Mutations in an antibody Fv modeled against UPF0102 protein Hhal_2103

A loop tryptophan, with its broad aromatic ring, was the most distinctive residue of the site on the target, the gammaproteobacterial UPF0102 protein Hhal_2103. All complexes described here were modeled, and the binding outcomes were predicted from them rather than measured.

Target sequence: MMAPQTTRNDPRQRGQEAEERARAYLEGQGLQTLARNFRTRRGEIDLIMADGGVTVFVEVRRRSHPGYGGATASVDRRKRQRLSRAASAWLARHPGWARFDVVATDGHEVHWVRDAFREES

Starting Fv sequence: VH: QVQLQQSGPRLVRPSQTLSLTCAISGDSITGQNQAWSWIRQSPSRGLEWLGRTFNGPEWGNDYAVSVKSRITVNPDTSRNQFTLQLNSVTPEDTALYYCAREKRVSPFFRGSYLDYWGQGTLVTVSS VL: QSALTQPASVSGSPGQSITISCTGTSSDVGYLGYVNWYQQHPDKAPKVLLYEDSKRASGVSSRFSGSKSGNTASLTISGLQAEDQADYHCSSLDSSDRWVFGGGTKLTVL

Co-folded model of the target and the binder:
């Protein structure tokens, strides 16, 4: 793979760095990575992790003010619906118990919210 | 129908391990649409959930904070049962112990409830 | 530990309606959670009446209904009957998927 041609201010590169930081943090907490950037026609999930017997669907957020607002308040209903649809697609092929987590990062600190929101139909 | 049959000793001395077994009929412990829990009840604390085991990417467990350092809940797939071990018991662990099935109505725990319960085992911890 | 709050006792006469409350937080009773209700007769295991706040379990009479507003869930028993005399427990999962129970409500049918 060729090295990135863009500056560190590239939004795509910053998003990839945030997701890798979240993934590494969660693995450091004992979770195992199952998939990255899982996509369906109706939604996508940034990270899918195993926390022991639980499948964890992770939304990764970049934050300018890490202490401002709750992680649940920052994931709107439309996004929750899309995440839930993608999660259902995953679970159809990989049955099991699951939850949604949010990881927010400002580039160096990681804020992990377990069970941050429930599924949306 | 699903039935949960409990067994185990009713008297345990302080500092010993409380061990109970819950045998399952009419369902399989390996199913991924259920989880298997232990709950206890006492006059002073009411109903108190202790922990669960469940099948997923691997077998998982969740435990109540109050007993997390002393509890183990294990599946026994060959016998279609699950067990409770509670170490270092004290008289405060005297209670009526239940096993129960957590029925999933969605892929998430929050859409579940305890639909089948064992008959209960009164365990006394005393010298 | 986050316990759900229920009144210790309630009473009613046959044919009347009574309501039992269950108060918690947004993460167990409120937006993020679902409340289940269990009936327990003396010397018997609990039996589920309602799940997901208001859905009746199989075989449960329509006299039992549930509702939720904010962080308070309610069980309503209409047309009260003598056999409704029992303990009633609410339950929900906390933010770490651990079951929490209310302290229980003793219903006396006068």
């Amino acid at each position: 793979m060729m090295a990135p041609q863009t500056t560190r201010n590239d939004p795509r590169q910053r998003g990839q760095e945030a997701e890798e930081r979240a993934r590494a943090y969660l693995e450091g907490q004992g979770l195992q990575t199952l998939a990255r950037n899982f996509r369906t026609r109706r939604g996508e999930i940034d990270l899918i992790m195993a926390d022991g017997g639980v499948t964890v669907f992770v939304e990764v957020r970049r934050r300018s003010h890490p202490g401002y607002g709750g992680a649940t308040a920052s994931v709107d209903r439309r996004k929750r619906q899309r995440l839930s649809r993608a999660a259902s697609a995953w679970l159809a092929r990989h049955p099991g118990w699951a939850r949604f987590d949010v990881v927010a990062t400002d580039g160096h600190e990681v804020h992990w919210v377990r069970d941050a929101f429930r599924e949306e139909s | 129908q699903v039935q949960l049959q409990q067994s185990g000793p009713r008297l345990v001395r302080p500092s010993q391990t409380l061990s109970l077994t819950c045998a399952i009929s009419g369902d399989s412990i390996t199913g991924q649409n259920q989880a298997w829990s232990w709950i206890r009840q006492s006059p002073s604390r009411g109903l108190e959930w202790l922990g669960r085991t469940f099948n997923g990417p691997e077998w998982g467990n969740d435990y109540a904070v109050s007993v997390k350092s002393r509890i183990t809940v294990n599946p026994d797939t060959s016998r279609n049962q699950f067990t409770l071990q509670l170490n270092s018991v004290t008289p405060e662990d005297t209670a009526l112990y239940y096993c129960a099935r957590e029925k999933r109505v969605s892929p998430f725990f929050r859409g579940s409830y305890l639909d089948y319960w064992g008959q209960g085992t009164l365990v006394t911890v005393s010298s | 530990q986050s316990a759900l709050t229920q009144p210790a006792s309630v009473s009613g006469s046959p044919g009347q309606s009574i309501t039992i409350s269950c108060t918690g937080t947004s993460s167990d009773v409120g937006y993020l959670g679902y409340v289940n209700w269990y009936q327990q007769h003396p010397d018997k295991a609990p039996k589920v009446l309602l799940y997901e706040d208001s859905k009746r379990a199989s075989g449960v009479s329509s006299r039992f209904s549930g509702s939720k507003s904010g962080n308070t869930a309610s069980l309503t028993i209409s047309g009260l009957q003598a056999e409704d005399q029992a303990d009633y427990h609410c339950s929900s999962l906390d933010s770490s998927d651990r079951w929490v129970f209310g302290g229980g409500t003793k219903l006396t049918v006068l």

Residues were numbered sequentially along each chain. In the starting model, target Trp97 was surrounded by heavy-chain Ala35, Phe54, Arg104, Phe109 and Ser112. Heavy-chain Pro107 and Phe108 lay against the adjoining target strand, heavy-chain Arg110 formed a salt bridge with target Asp115, and the light chain met target Arg118. Each mutant was made from and compared with the working design, the best obtained up to that point.

The first mutant combined heavy-chain p.Gly56Asp and p.Trp59Leu, at positions that had only grazed target Gly53. With these introduced, predicted affinity fell sharply. No reliable pose emerged, so contacts could not explain the loss, and the starting design was retained.

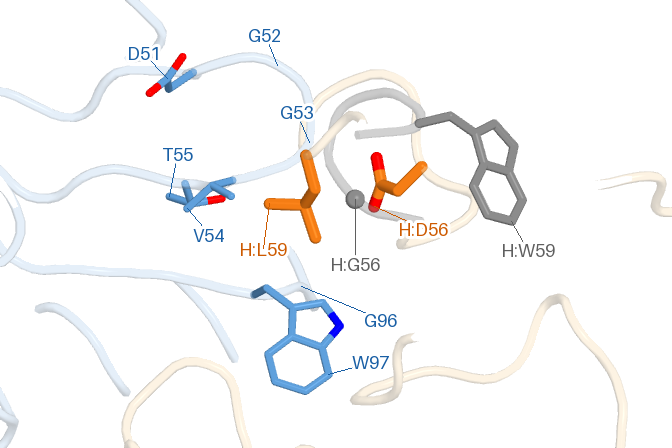
Heavy-chain p.Gly56Asp and p.Trp59Leu overlaid on the earlier pose near target Gly53 and Trp97, with old side chains gray, new ones orange and target residues blue. In every panel, a dashed line is a polar contact in that particular model; the text goes by what most predictions agree on, which may be fewer bonds.

Heavy-chain p.Gly56Tyr was paired with p.Phe108Met, which replaced a ring resting on target Ala98, Arg99, Phe100 and Glu119. Predicted binding was worse than that of the working design, and the pair was dropped. The complex could not be placed with confidence. Flexible methionine may have substituted poorly for a flat ring, although the glycine mutation could also have been responsible.

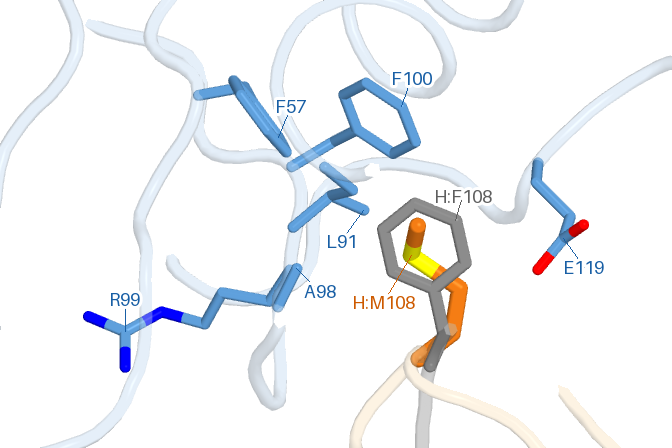
Heavy-chain p.Phe108Met beside target Phe57, Leu91, Arg99 and Phe100.

Heavy-chain p.Gln34Met altered a residue whose backbone hydrogen-bonded to target Trp97. The mutation left computed binding about as it was and was not kept. Methionine only brushed the tryptophan, while heavy-chain Phe109 gained contact with target Val54, suggesting that the bond was dispensable or its loss compensated.

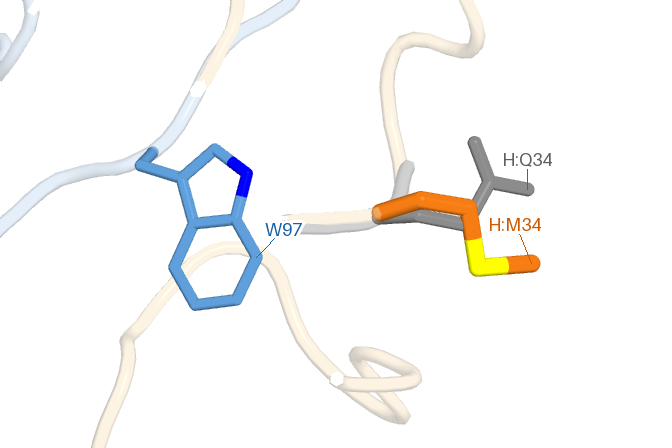
Heavy-chain p.Gln34Met beside target Trp97.

Heavy-chain p.Glu58Arg and p.Phe109Tyr replaced residues lying against target Gly52 and Trp97, respectively. With both in place, predicted affinity held steady, and neither was adopted. The arginine skimmed target Gln32, Ala50, Gly52 and Gly53, and the tyrosine just reached target Glu119. The charge reversal was perhaps tolerated because the glutamate had formed no salt bridge.

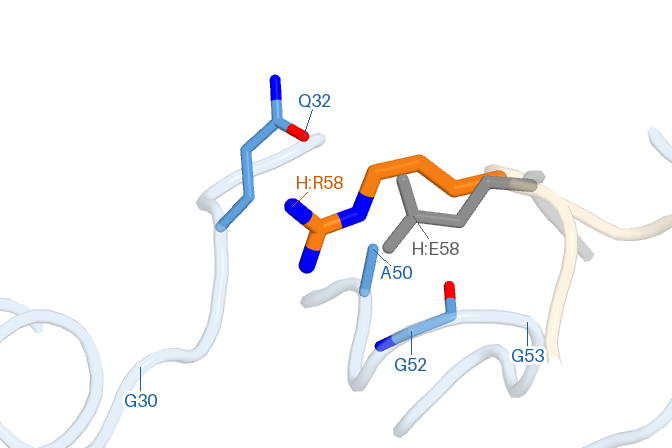
Heavy-chain p.Glu58Arg near target Gln32, Ala50, Gly52 and Gly53.

Heavy-chain p.Phe109Leu removed a ring from target Trp97, while light-chain p.Tyr31Trp replaced a residue that hydrogen-bonded to target Arg80 and, through its backbone, Arg118. Modeled binding was poorer than that of the working design, which stayed unchanged. No dependable pose was found. Loss of aromatic packing or of the tyrosine hydroxyl was a plausible cause.

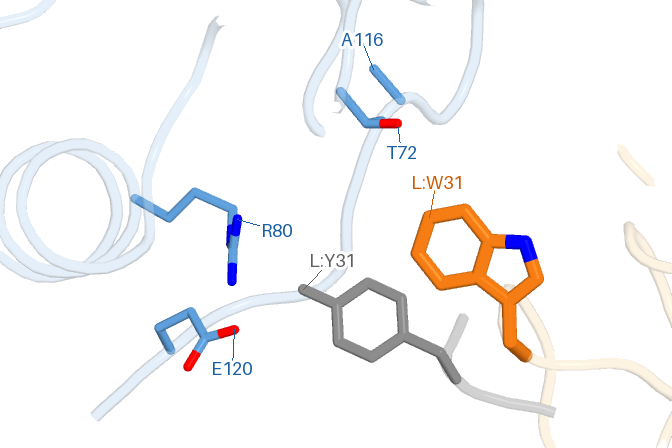
Light-chain p.Tyr31Trp near target Thr72, Arg80 and Ala116.

Heavy-chain p.Gln32Thr, p.Pro57Arg and p.Trp59Gly came together. The proline had rested on target Ala50 and Gly53, whereas the glutamine had lightly touched target Pro95 to Trp97, and the tryptophan target Gly53. Their predicted effect was to weaken binding, and they were discarded. The pose was uncertain, but removing a proline and adding a glycine may have loosened the heavy-chain CDR2 loop.

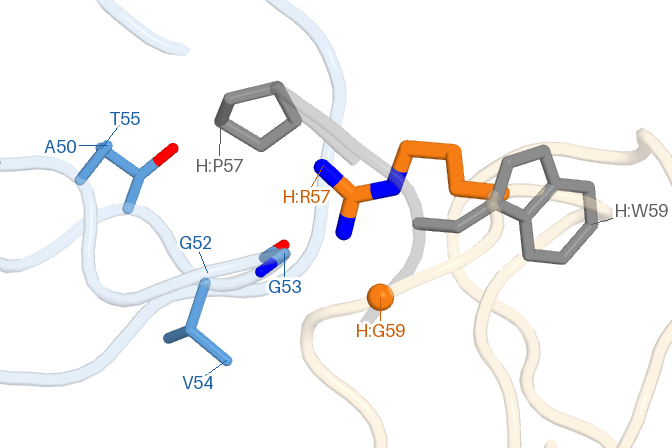
Heavy-chain p.Pro57Arg and p.Trp59Gly overlaid on the earlier pose near target Ala50, Gly53 and Val54.

Light-chain p.Leu32Tyr changed a residue in marginal contact with target Ala116, Phe117 and Arg118. With it introduced, predicted affinity rose, and the mutant became the working design. The tyrosine hydrogen-bonded to target Asp115, lay against target Arg118 and made a backbone hydrogen bond to it. Light-chain Lys68 no longer sat near that like-charged arginine, and heavy-chain Pro57 gained contact with target Val54. A ring bearing a hydroxyl probably suited this charged loop better than leucine had.

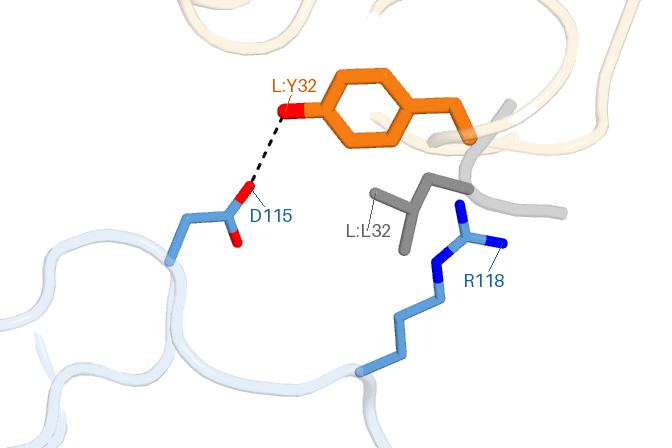
Light-chain p.Leu32Tyr beside target Asp115 and Arg118, with the earlier binder overlaid on the new pose.

Heavy-chain p.Pro107Asp and p.Phe109Ile replaced a proline that had contacted target Leu91 and shared a backbone hydrogen bond with target Ala98, and the ring beside target Trp97. Predicted binding was far worse than that of the working design, and both were rejected. No convincing complex formed in the model, possibly because a carboxylate was costly to bury against leucine or because the aromatic ring was lost.

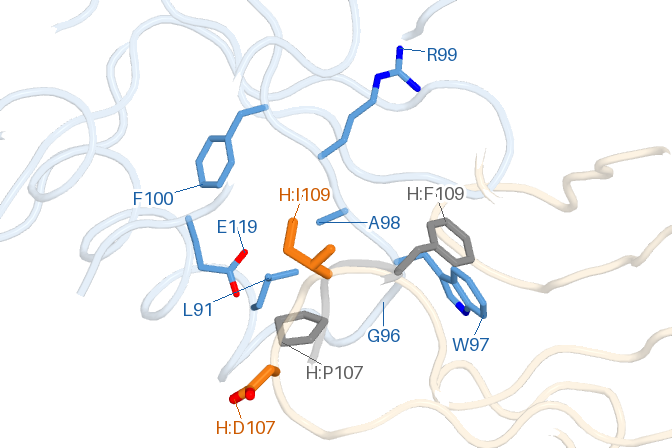
Heavy-chain p.Pro107Asp and p.Phe109Ile near target Leu91, Trp97 and Ala98.

Heavy-chain p.Gly56Arg, at the edge of target Gly53, accompanied light-chain p.Tyr31Asp, whose tyrosine now hydrogen-bonded to the backbone of target Asp115. Together they greatly weakened computed binding and were set aside. No pose could be trusted. The aspartate may have repelled target Asp115, and the heavy-chain loop may have needed glycine, since acidic, aromatic and basic replacements had all appeared in poorer mutants.

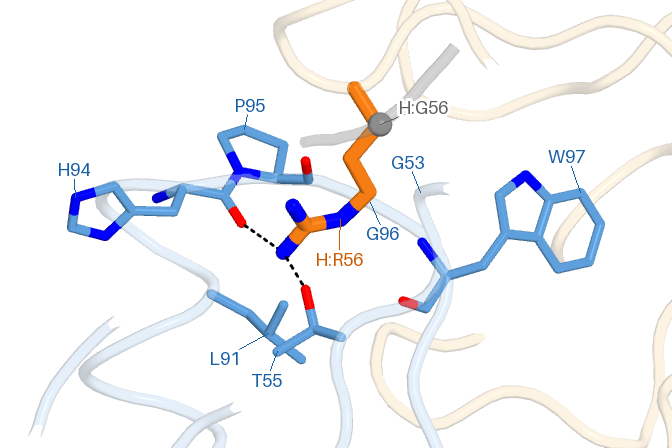
Heavy-chain p.Gly56Arg near target Gly53, Thr55, Pro95 and Trp97.

Heavy-chain p.Ala35Tyr enlarged a residue set against target Trp97, and light-chain p.Ser95Lys changed one that just reached target Asp115. With these introduced, predicted affinity dropped steeply, and the working design stood. The binding geometry was unresolved, but tyrosine may have crowded the tryptophan where only a methyl group had been.

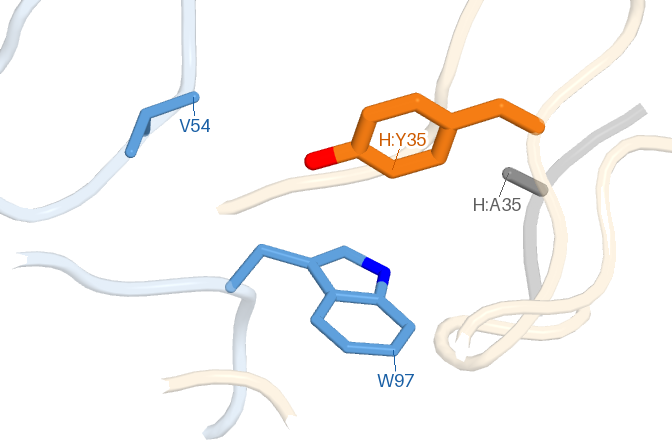
Heavy-chain p.Ala35Tyr beside target Val54 and Trp97.

Heavy-chain p.Ala35Gly removed that methyl group, alongside p.Asn33Pro at a residue that had grazed target Pro95 and Trp97. Predicted binding was better than that of the working design, and both were carried forward. The proline backbone hydrogen-bonded to target Trp97, which the glycine scarcely touched, and heavy-chain Arg52 now packed against it. Contacts were lost between heavy-chain Arg104 and target Gly96, heavy-chain Ser112 and target Trp97, and light-chain Tyr32 and target Arg118. Extra room may have let the tryptophan settle differently, although neither mutation was tested alone.

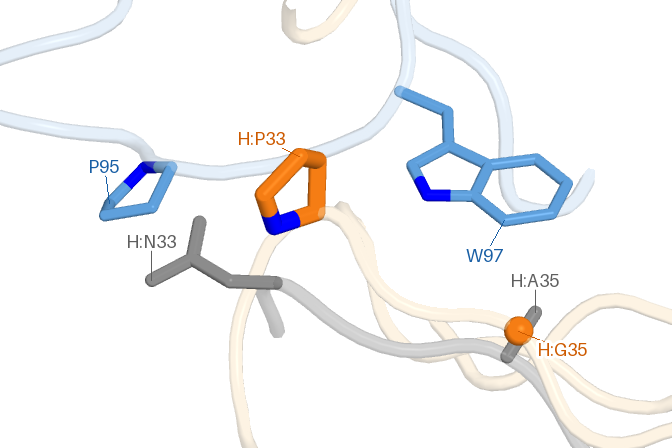
Heavy-chain p.Asn33Pro and p.Ala35Gly beside target Pro95 and Trp97.

Heavy-chain p.Gln32Leu and p.Pro57Ser were combined with light-chain p.Tyr34Trp. The glutamine had rested on target Pro95, the proline on target Ala50, Gly53 and Val54, and the tyrosine on target Arg118, to which it also hydrogen-bonded. The set weakened modeled binding substantially and was not kept. Leucine and tryptophan preserved their packing, but the hydrogen bond vanished, serine only brushed target Gly53, and heavy-chain Glu58 left target Gly52. Loss of the proline's nonpolar fit, the hydrogen bond or both probably contributed.

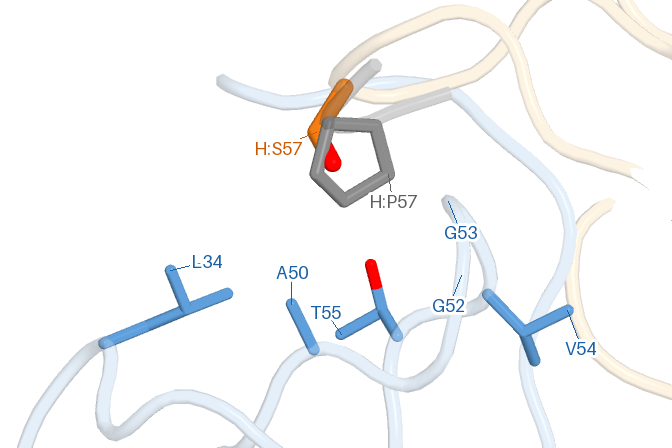
Heavy-chain p.Pro57Ser near target Leu34, Ala50, Gly53 and Val54.

Heavy-chain p.Gly35Ser, p.Glu102Ala and p.Phe109Pro all affected neighbors of target Trp97, of which only the phenylalanine had made close contact. With these in place, expected affinity fell sharply, and the mutant was discarded. No reliable pose remained. Proline may have distorted the heavy-chain CDR3 loop, or serine may have refilled the space beside the tryptophan.

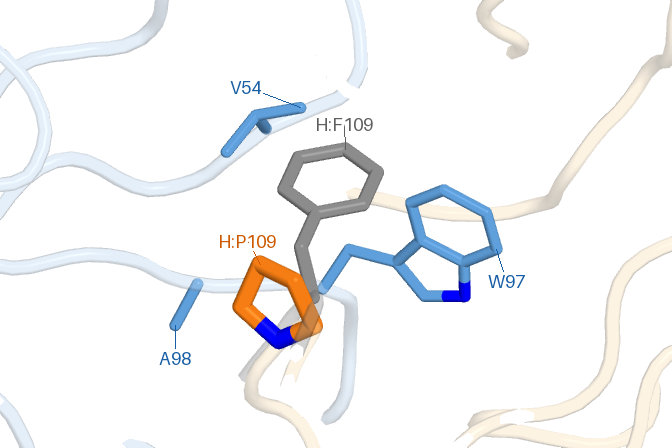
Heavy-chain p.Phe109Pro near target Val54, Trp97 and Ala98.

Heavy-chain p.Gly60Leu and light-chain p.Tyr32Arg changed residues that by then only skimmed target Gly53 and Asp115, respectively. Computed binding was much poorer than that of the working design, and neither was retained. The model gave no settled pose, and such light contacts explained little, although the new arginine might have been repelled by target Arg118.

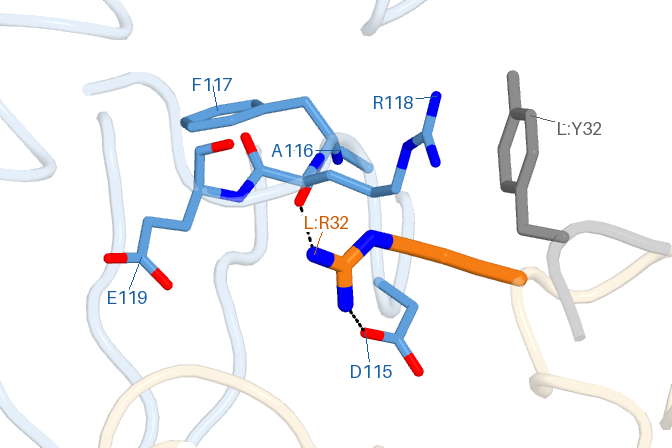
Light-chain p.Tyr32Arg near target Asp115, Arg118 and Glu119.

Heavy-chain p.Asn55Leu replaced a residue in faint contact with target Gly53, Gly96 and Trp97, and heavy-chain p.Val105Arg one with no consistent target contact. Their predicted effect was to strengthen binding, and the mutant became the working design. Leucine grazed the same residues plus target Pro95, and arginine found no stable partner. Heavy-chain Pro57 reached target Leu34, while heavy-chain Pro33 lost its bond to target Trp97 and light-chain Tyr34 its contacts with target Arg118. These shifts did not clearly explain the gain.

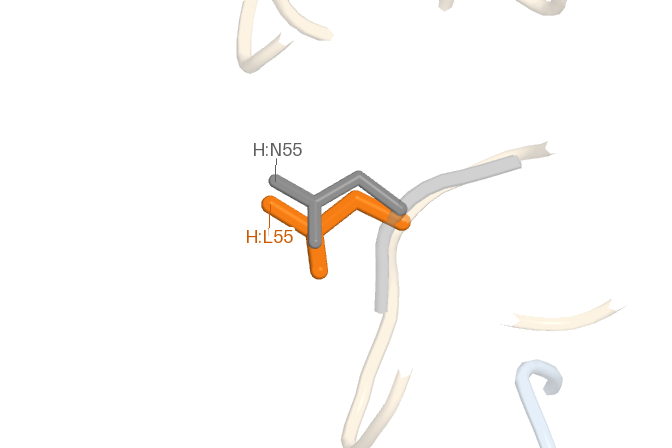
Heavy-chain p.Asn55Leu, with no target residue near enough to be drawn.

Heavy-chain p.Gln32Glu and the reversion p.Pro33Asn were joined by light-chain p.Asp53Val. The glutamine had lain against target Pro95, the proline had brushed target Trp97, and the aspartate had lacked a lasting contact. With these introduced, predicted affinity rose, and all were kept. Glutamate only grazed target Pro95, asparagine stayed marginal to target Trp97, and valine made no regular contact, leaving the improvement unexplained.

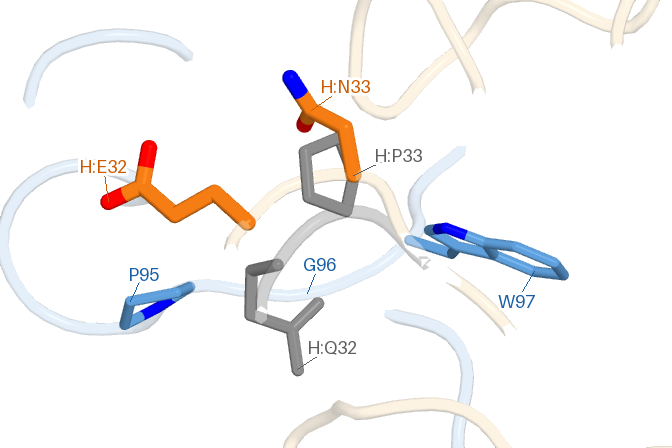
Heavy-chain p.Gln32Glu and p.Pro33Asn near target Pro95, Gly96 and Trp97.

This mutant was the best overall and was predicted to bind far better than the starting design. It carried heavy-chain p.Gln32Glu, p.Ala35Gly, p.Asn55Leu and p.Val105Arg, with light-chain p.Leu32Tyr and p.Asp53Val.

Final Fv sequence: VH: QVQLQQSGPRLVRPSQTLSLTCAISGDSITGENQGWSWIRQSPSRGLEWLGRTFLGPEWGNDYAVSVKSRITVNPDTSRNQFTLQLNSVTPEDTALYYCAREKRRSPFFRGSYLDYWGQGTLVTVSS VL: QSALTQPASVSGSPGQSITISCTGTSSDVGYYGYVNWYQQHPDKAPKVLLYEVSKRASGVSSRFSGSKSGNTASLTISGLQAEDQADYHCSSLDSSDRWVFGGGTKLTVL

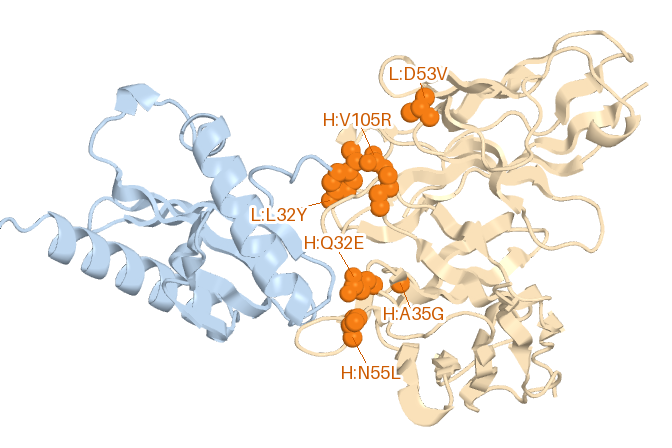
The whole final complex, with the target pale blue, the binder pale orange and side chains differing from the start as orange spheres.

The predictions favored a binder that enclosed target Trp97 with aromatic and long arginine side chains, supplied in the confidently modeled final interface by heavy-chain Phe54, Arg52 and Arg104, with glycine leaving room at heavy-chain position 35. Nonpolar residues covered the surroundings: heavy-chain Leu55 on target Pro95, heavy-chain Pro57 on target Leu34, Ala50 and Gly53, heavy-chain Pro107 on target Leu91, and heavy-chain Phe108 on the patch around target Phe57 and Phe100. Backbone hydrogen bonds tied heavy-chain Leu55 and Pro107 to target Trp97 and Ala98, respectively. At the charged loop, the models favored a positive heavy-chain Arg110 opposite target Asp115 and light-chain Tyr32 against target Arg118, the tyrosine being the only improvement isolated by a single mutation.

The predictions disfavored mutants that replaced heavy-chain Gly56, Pro57 or Pro107, enlarged heavy-chain position 35, removed the aromatic ring at heavy-chain position 108 or 109, or replaced light-chain Tyr31, Tyr32 or Tyr34. Each of these cautions remained an inference, since all came from mutants carrying more than one change.